# A minibinder against the autoproteolytic subunit of DNA polymerase V

The starting design was a 64-residue minibinder that lay edge to edge with a strand of its target, the autoproteolytic subunit of the error-prone translesion DNA polymerase V from Xanthomonadaceae.

Target sequence: MNMRVACGFPSPAEDFQSGPMSLTDLVVRNPTATFYATAEGESMEGFDIHDGDTLVLDRSIDAQDGDICLVVWDGGLLVKQLYARQGTVRLLSGHPDHPPIELGDGEELHVWGVVTWSFRKHFKRKA

Starting binder: SPNEPVLLEEADLKNGAKAFIYQQGEQVYVVVVKKGSVMVVAFADPDVKAQREQARELVEALKQ

Backbone model:
């Protein structure tokens, strides 16, 4: 497949190296560790992640402070920002009305994957 | 229909949540249902057997 990105540049022929580009090539770096999840709810709007967004997750990335992660928590999957500083671990929602989740003694952080991309579908009319 | 989703597994989770593993053609996906939310997880690995193994791993993690 030979597809070019149409971006309205002044001189695209010389400045754009020809080659196929697929969304999979852009967002899937390690297929055996890559997952997709549909985000639901509004708690992550502070991170510009909205209801119905598709998230790309990569389990080969070690989660670090500040990363947006899919975590296994209390029998479910949550999308949270990891806070991990000075021996304290918290899961943040990015919304002021949703208090941080504090990991207590004996509770283990279970990050399923680090969110690398989010995509939002804008065309919603049924065919 | 040969393209109908096939339920491979259903599991009870904590707090009344449930997980379902479906396969439709060459795509496996996990549906996690919890009060007030539904999350659908799909896998980028092209090997369907590997997708089923990853789906099982996710469900087992959710049971912990």

The binder's fourth strand and the following loop, from V38 to D45, made backbone hydrogen bonds along the target between E40 and P31. The binder's helix rested on target G76, L77 and W112. Every structure and binding outcome here was computed, not measured.

Each variant was made from, and compared with, the best design so far, called the template. Swaps always refer to the binder and were carried forward only where stated.

## The paired strand and the helix beside it

The first swap, F43W, replaced a strand residue that lay against target F35. Predicted binding improved, and this variant became the template. The tryptophan kept the same partner, while binder S37 gained contact with target E40. The broader ring may have covered F35 better, though the contacts alone did not explain the gain.

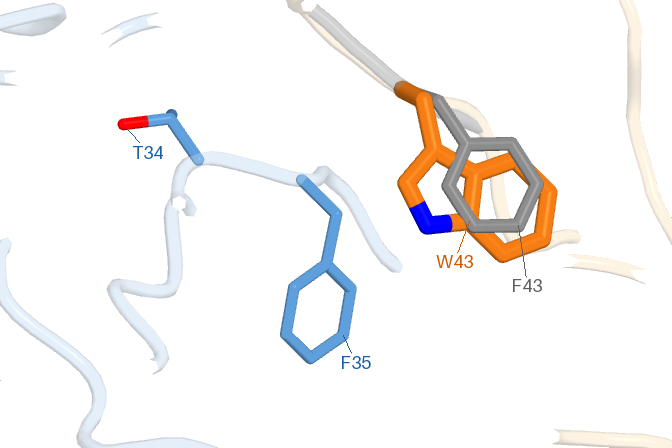
F43W beside target T34 and F35, with the old side chain in gray, the new one in orange and target residues in blue. Dashes in these pictures mark polar contacts in a single prediction; a bond that most other predictions lack is treated as absent in the text.

L58V shortened a helix residue that touched target L77 and W112. Computed binding went down sharply. Valine reached W112 but not L77, suggesting that leucine's length was needed to fill the space between them. Valine is also less at home in a helix.

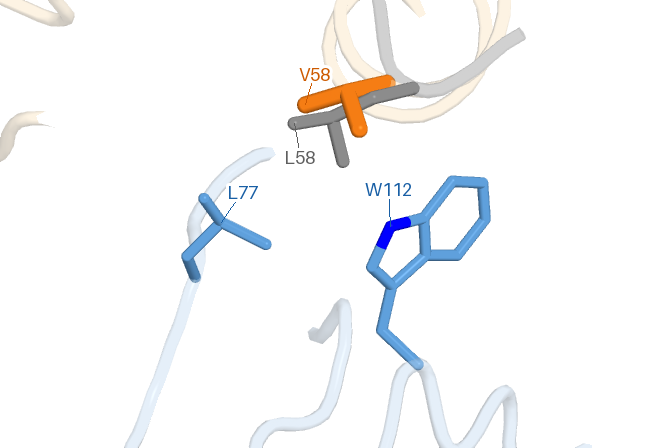
L58V with target L77 and W112.

E57Q and L58Q together replaced that leucine and its neighbour, which formed a salt bridge with target R59 and leaned on target W112. The pair was predicted to weaken binding greatly, and no reliable placement of the binder emerged. A polar amide probably suited the hydrophobic site at 58 poorly, although the swaps were not separated.

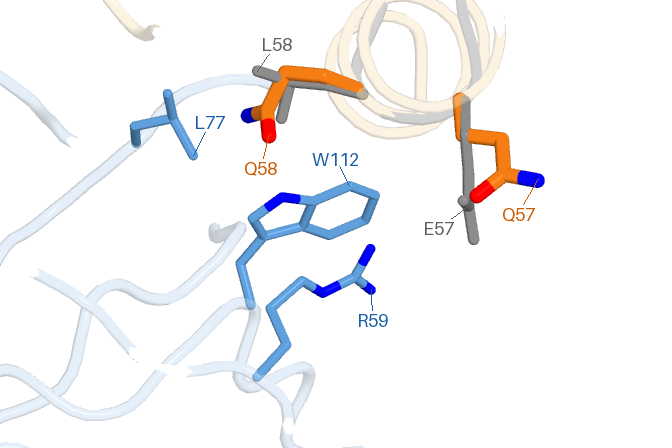
L58Q and E57Q, laid onto the template's pose, with target R59, L77 and W112.

W43I put a branched aliphatic side chain in place of the ring lying on target F35. Predicted binding was much reduced. Isoleucine still touched F35, but binder A44 lost contact with target V28, and a backbone hydrogen bond from binder V40 to target T38 disappeared. A flat aromatic face seemed to matter more than hydrophobicity alone.

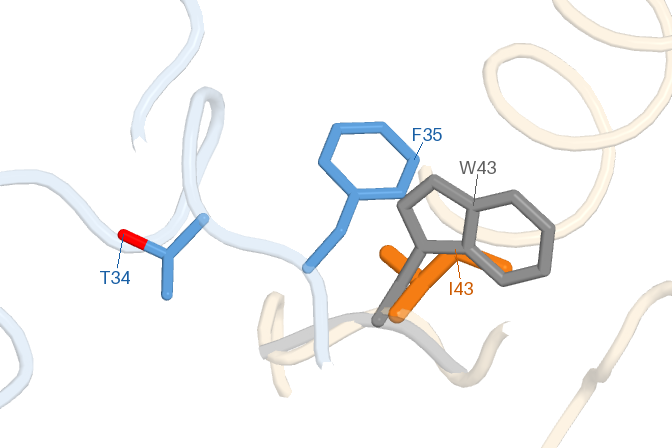
W43I with target T34 and F35.

Q54M and L58A changed a helix residue that only grazed target T32 and W112, along with the leucine spanning target L77 and W112. Computed binding fell steeply. Methionine merely brushed T32, alanine missed L77, and binder E57 lost its contacts with target R59 and W112. The shortened side chain at 58 was the likelier cause.

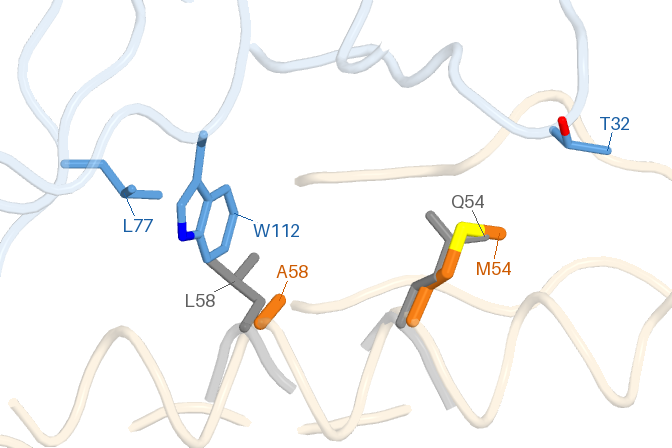
L58A and Q54M with target T32, L77 and W112.

## The binder's sheet and the surface around target L77 and W112

L13N, K34S and V41I were made together. In the template, L13 skimmed target G75, K34 formed a salt bridge with target E40, and V41 touched target F35. The variant was predicted to strengthen binding and became the template. N13 hydrogen-bonded to the G75 backbone, S34 had no stable partner, and I41 extended beyond F35 to target A37 and L77. Fuller packing and the new hydrogen bond were both plausible contributors, but no swap could be credited alone.

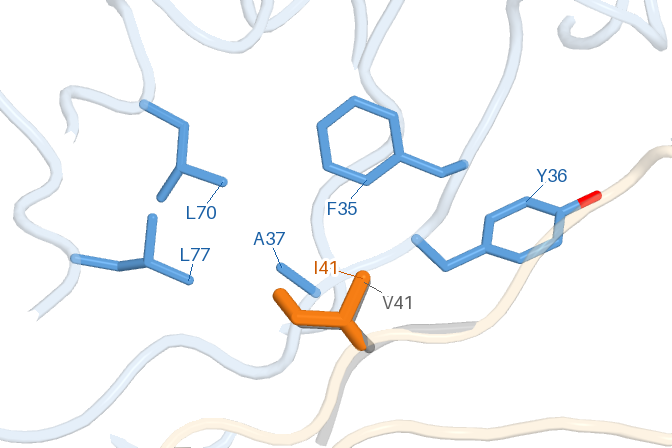
V41I with target F35, Y36, A37, L70 and L77.

V38K and A61F replaced a strand residue whose backbone bonded to target E40 and a small helix residue resting on target W112. Predicted binding was greatly reduced. Lysine lay along E40 and phenylalanine reached target V72 and H110 as well as W112, yet binder E57 came away from W112. The added bulk at 61 may have displaced the helix, though the lysine could not be excluded.

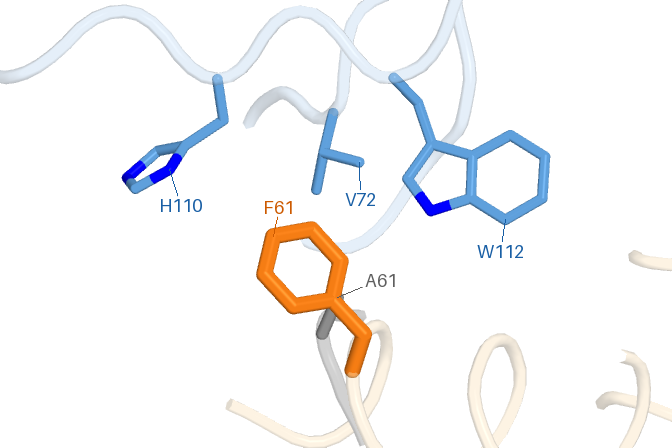
A61F with target V72, H110 and W112.

D45S, E57L and L58M altered the loop residue touching target P31 and T32, the salt bridge to target R59, and the leucine on target L77 and W112. Computed binding went down. Methionine retained both of leucine's partners, but S45 lost the backbone bond to P31, and L57 hardly reached W112. A loosened loop was one possible explanation.

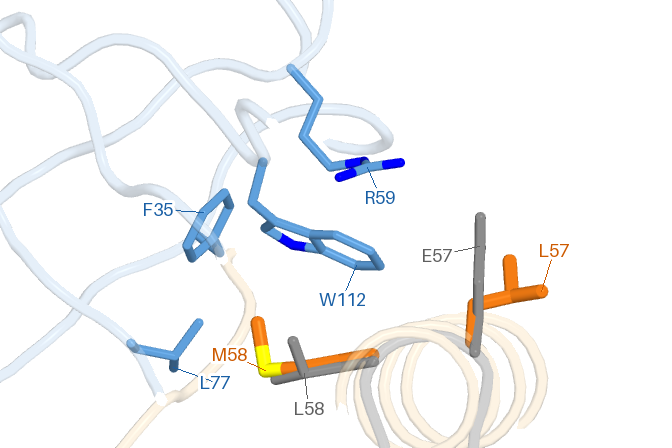
L58M and E57L with target F35, R59, L77 and W112.

E57K and L58E reversed the charge facing target R59 and put an acid where leucine met target L77 and W112. This was predicted to impair binding severely, and the binder's position became uncertain. Burying a carboxylate on hydrophobic residues would be costly, and lysine may also have been repelled by R59.

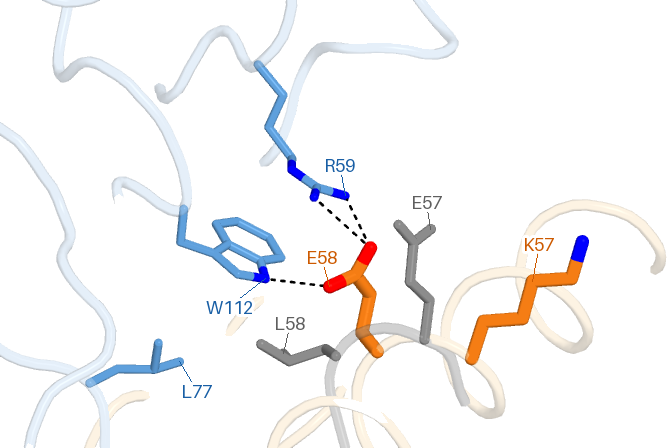
L58E and E57K with target R59, L77 and W112.

## The strand and loop along target Y36

A42W and Q54H replaced an alanine that held target Y36 only through its backbone and a glutamine at the margin of target T32. Computed binding went up, and both swaps entered the template. W42 kept the backbone bond and spread across target Y36, A37, T38 and T54, while H54 remained peripheral. The newly covered surface pointed to the tryptophan, although it was not tested alone.

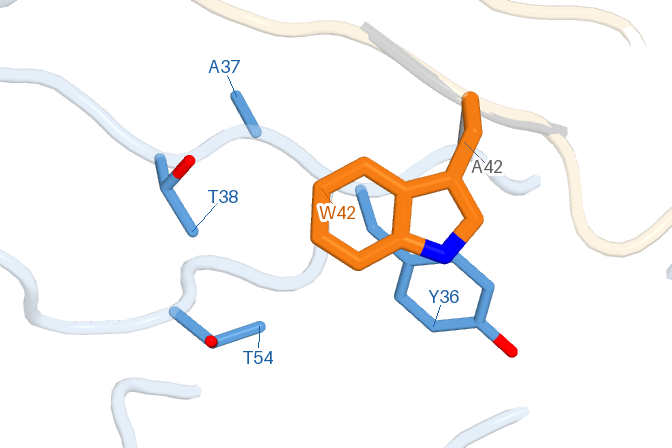
A42W with target Y36, A37, T38 and T54.

V40F and A44Q changed a residue paired with the backbone of target T38 and a loop alanine that nestled against target V28, T34 and Y36, bonding to the T34 backbone. Predicted binding was essentially unchanged. F40 added no contacts. Q44 kept alanine's partners, reached target P31 and hydrogen-bonded to Y36, but binder D45 lost its backbone bond to P31, perhaps offsetting the gains.

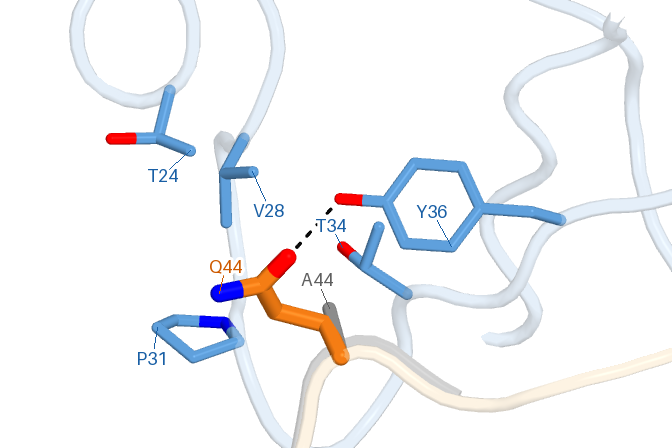
A44Q with target T24, V28, P31, T34 and Y36.

A44T placed a branched residue at the same site among target V28, T34 and Y36. It was predicted to weaken binding. Threonine kept only Y36, losing the backbone bond to T34, and binder D45 let go of target P31 and T32. Branching beside the backbone may have pushed the loop away where the slimmer glutamine had fitted.

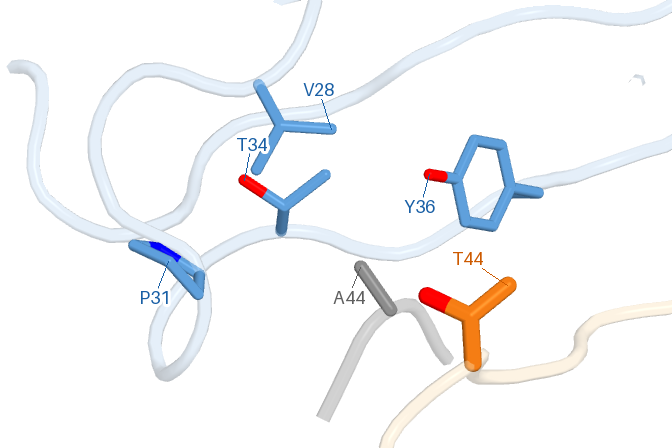
A44T with target V28, P31, T34 and Y36.

## The hydrophobic centre and its rim

K14Q, I41S and A61E replaced a lysine skirting target D74 and G75, the isoleucine on target F35 and L77, and the alanine on target W112. Computed binding dropped markedly. Q14 stayed marginal and E61 hydrogen-bonded to target H110, but S41 only brushed the surface that isoleucine had filled. Lost hydrophobic packing probably contributed, as might the charge beside W112.

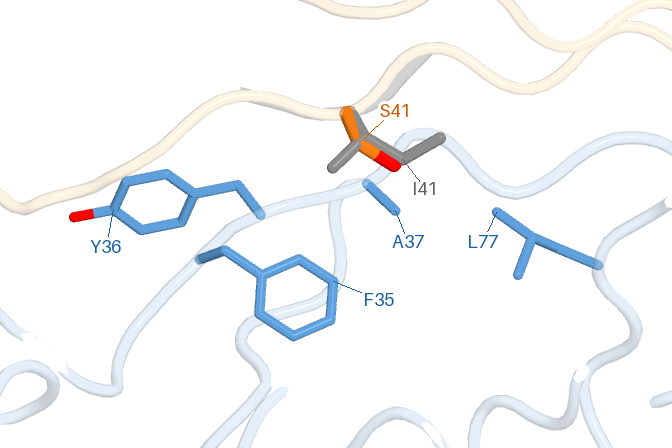
I41S with target F35, Y36, A37 and L77.

K14Y, on its own, replaced that lysine at the fringe of target D74 and G75. Predicted binding stayed about the same. Tyrosine settled against D74, while binder V32 lost contact with target L77. Contact at this rim appeared to be worth little.

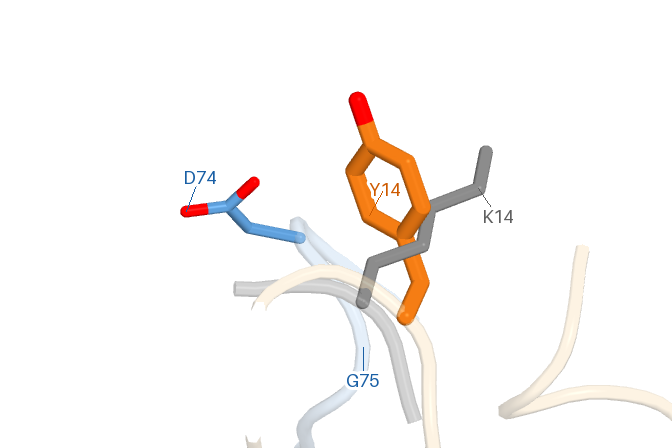
K14Y with target D74 and G75.

K14Y was then combined with M39L and E57Q. The methionine had reached target A37, A39, L70 and L77, and the glutamate had paired with target R59. Predicted binding was reduced. Leucine retained only L77, binder I41 lost contact with that residue, and Q57 touched target W112 without the salt bridge. Since K14Y alone had been neutral, the other swaps were suspect, particularly the loss of methionine's long, flexible reach.

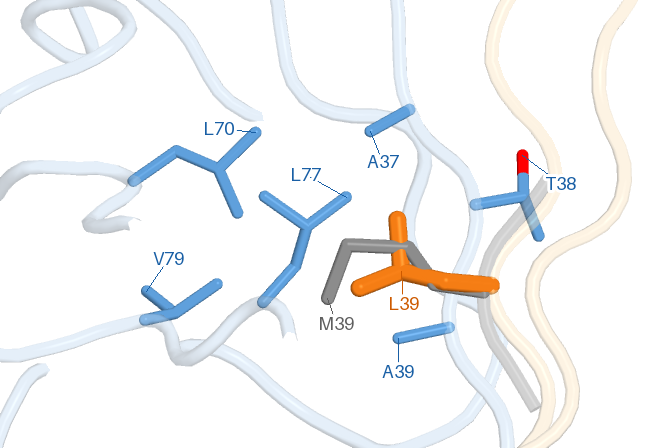
M39L with target A37, T38, A39, L70, L77 and V79.

A44L enlarged the loop alanine lying against target V28, T34 and Y36. Computed binding went far down. Like threonine, leucine kept only Y36, and the loop's backbone bonds to target T34 and P31 were lost. The site seemed to have no room for a branched side chain, even a hydrophobic one.

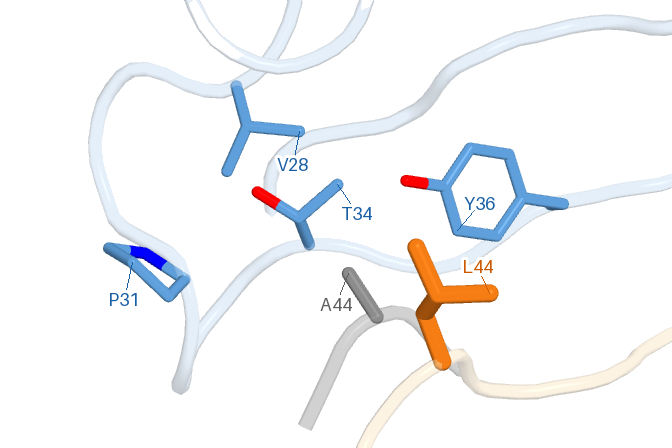
A44L with target V28, P31, T34 and Y36.

## The helix and the aromatic residues of the strand

E57A removed the glutamate that paired with target R59 and touched target W112. Predicted binding was practically unchanged. Alanine maintained the W112 contact, and the salt bridge appeared dispensable, perhaps because water competed for the charges. This shifted suspicion in the earlier combinations toward the swaps at 58, 45 and 39.

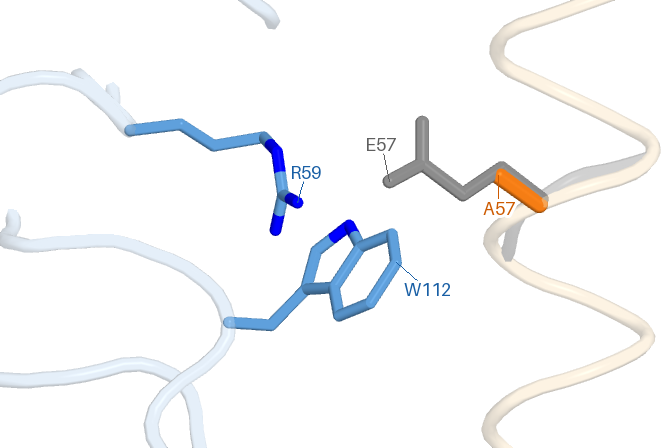
E57A with target R59 and W112.

L58A, now alone, trimmed the leucine between target L77 and W112. It was predicted to impair binding greatly. Alanine touched only W112, and binder V32 also lost contact with L77. As with valine, the likely cause was a gap in the hydrophobic centre.

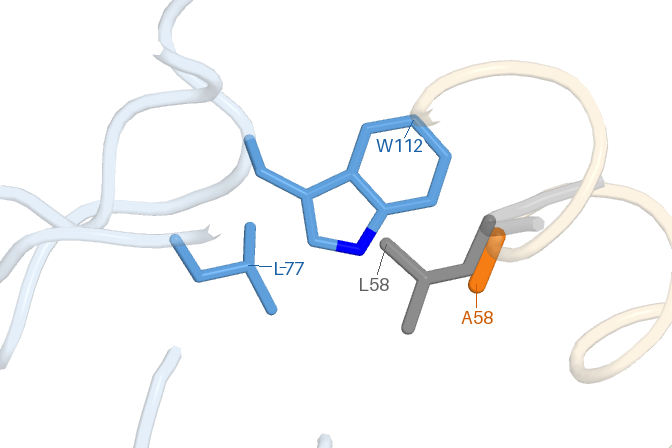
L58A with target L77 and W112.

W42L and W43F replaced the tryptophan covering target Y36, A37, T38 and T54 and the one on target F35. Computed binding went down. L42 kept only Y36, while F43 still met F35. Both smaller side chains may have contributed, since phenylalanine at 43 had already been less favourable than tryptophan.

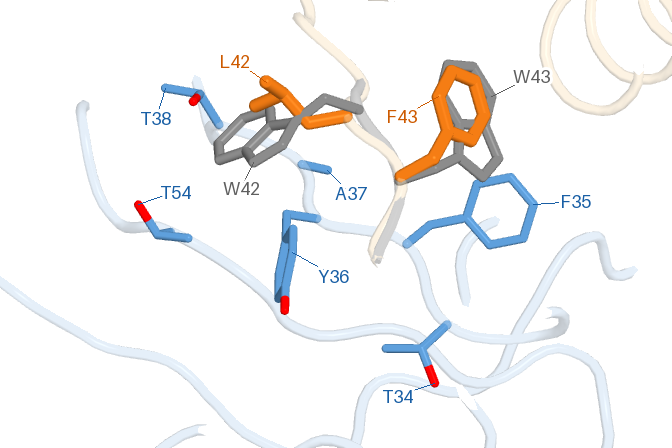
W42L and W43F with target T34, F35, Y36, A37, T38 and T54.

## What the target wants from a binder

The best design overall carried L13N, K34S, V41I, A42W, F43W and Q54H. Its predicted binding was greatly improved over the start, and its interface was modelled with confidence.

Final binder: SPNEPVLLEEADNKNGAKAFIYQQGEQVYVVVVSKGSVMVIWWADPDVKAQREHARELVEALKQ

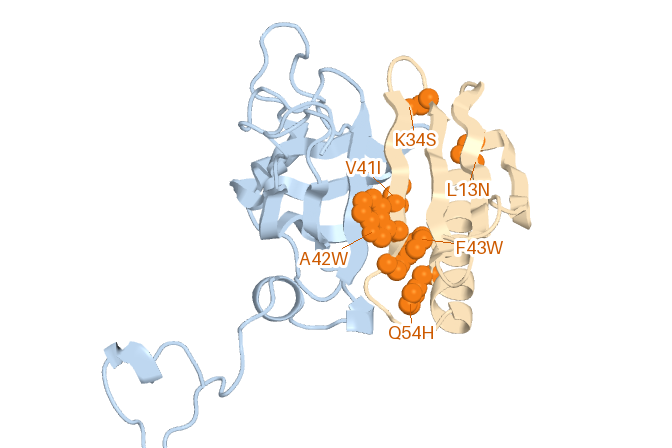
The final complex, with the target in pale blue, the binder in pale orange and side chains that differ from the start as orange spheres.

The predictions favoured a binder strand and loop paired with the target backbone from P31 to E40, flanked by hydrophobic side chains. The clearest preferences were leucine at binder position 58, spanning target L77 and W112, and tryptophan at 43, against target F35. Combined swaps also supported tryptophan at 42 over target Y36 and T38, isoleucine at 41 between target F35 and L77, and methionine at 39 reaching target L70. Alanine suited the close approaches at 44 and 61, although a variant with glutamine at 44 was tolerated.

Computed binding suffered with short side chains at 58, branched ones at 44 and isoleucine at 43. It also fell in combinations that placed polar residues at 41 or 58, or bulk or charge at 61. Binder positions 14 and 57 were more forgiving, and the predictions favoured preserving the backbone pairing and hydrophobic centre over the salt bridge to target R59.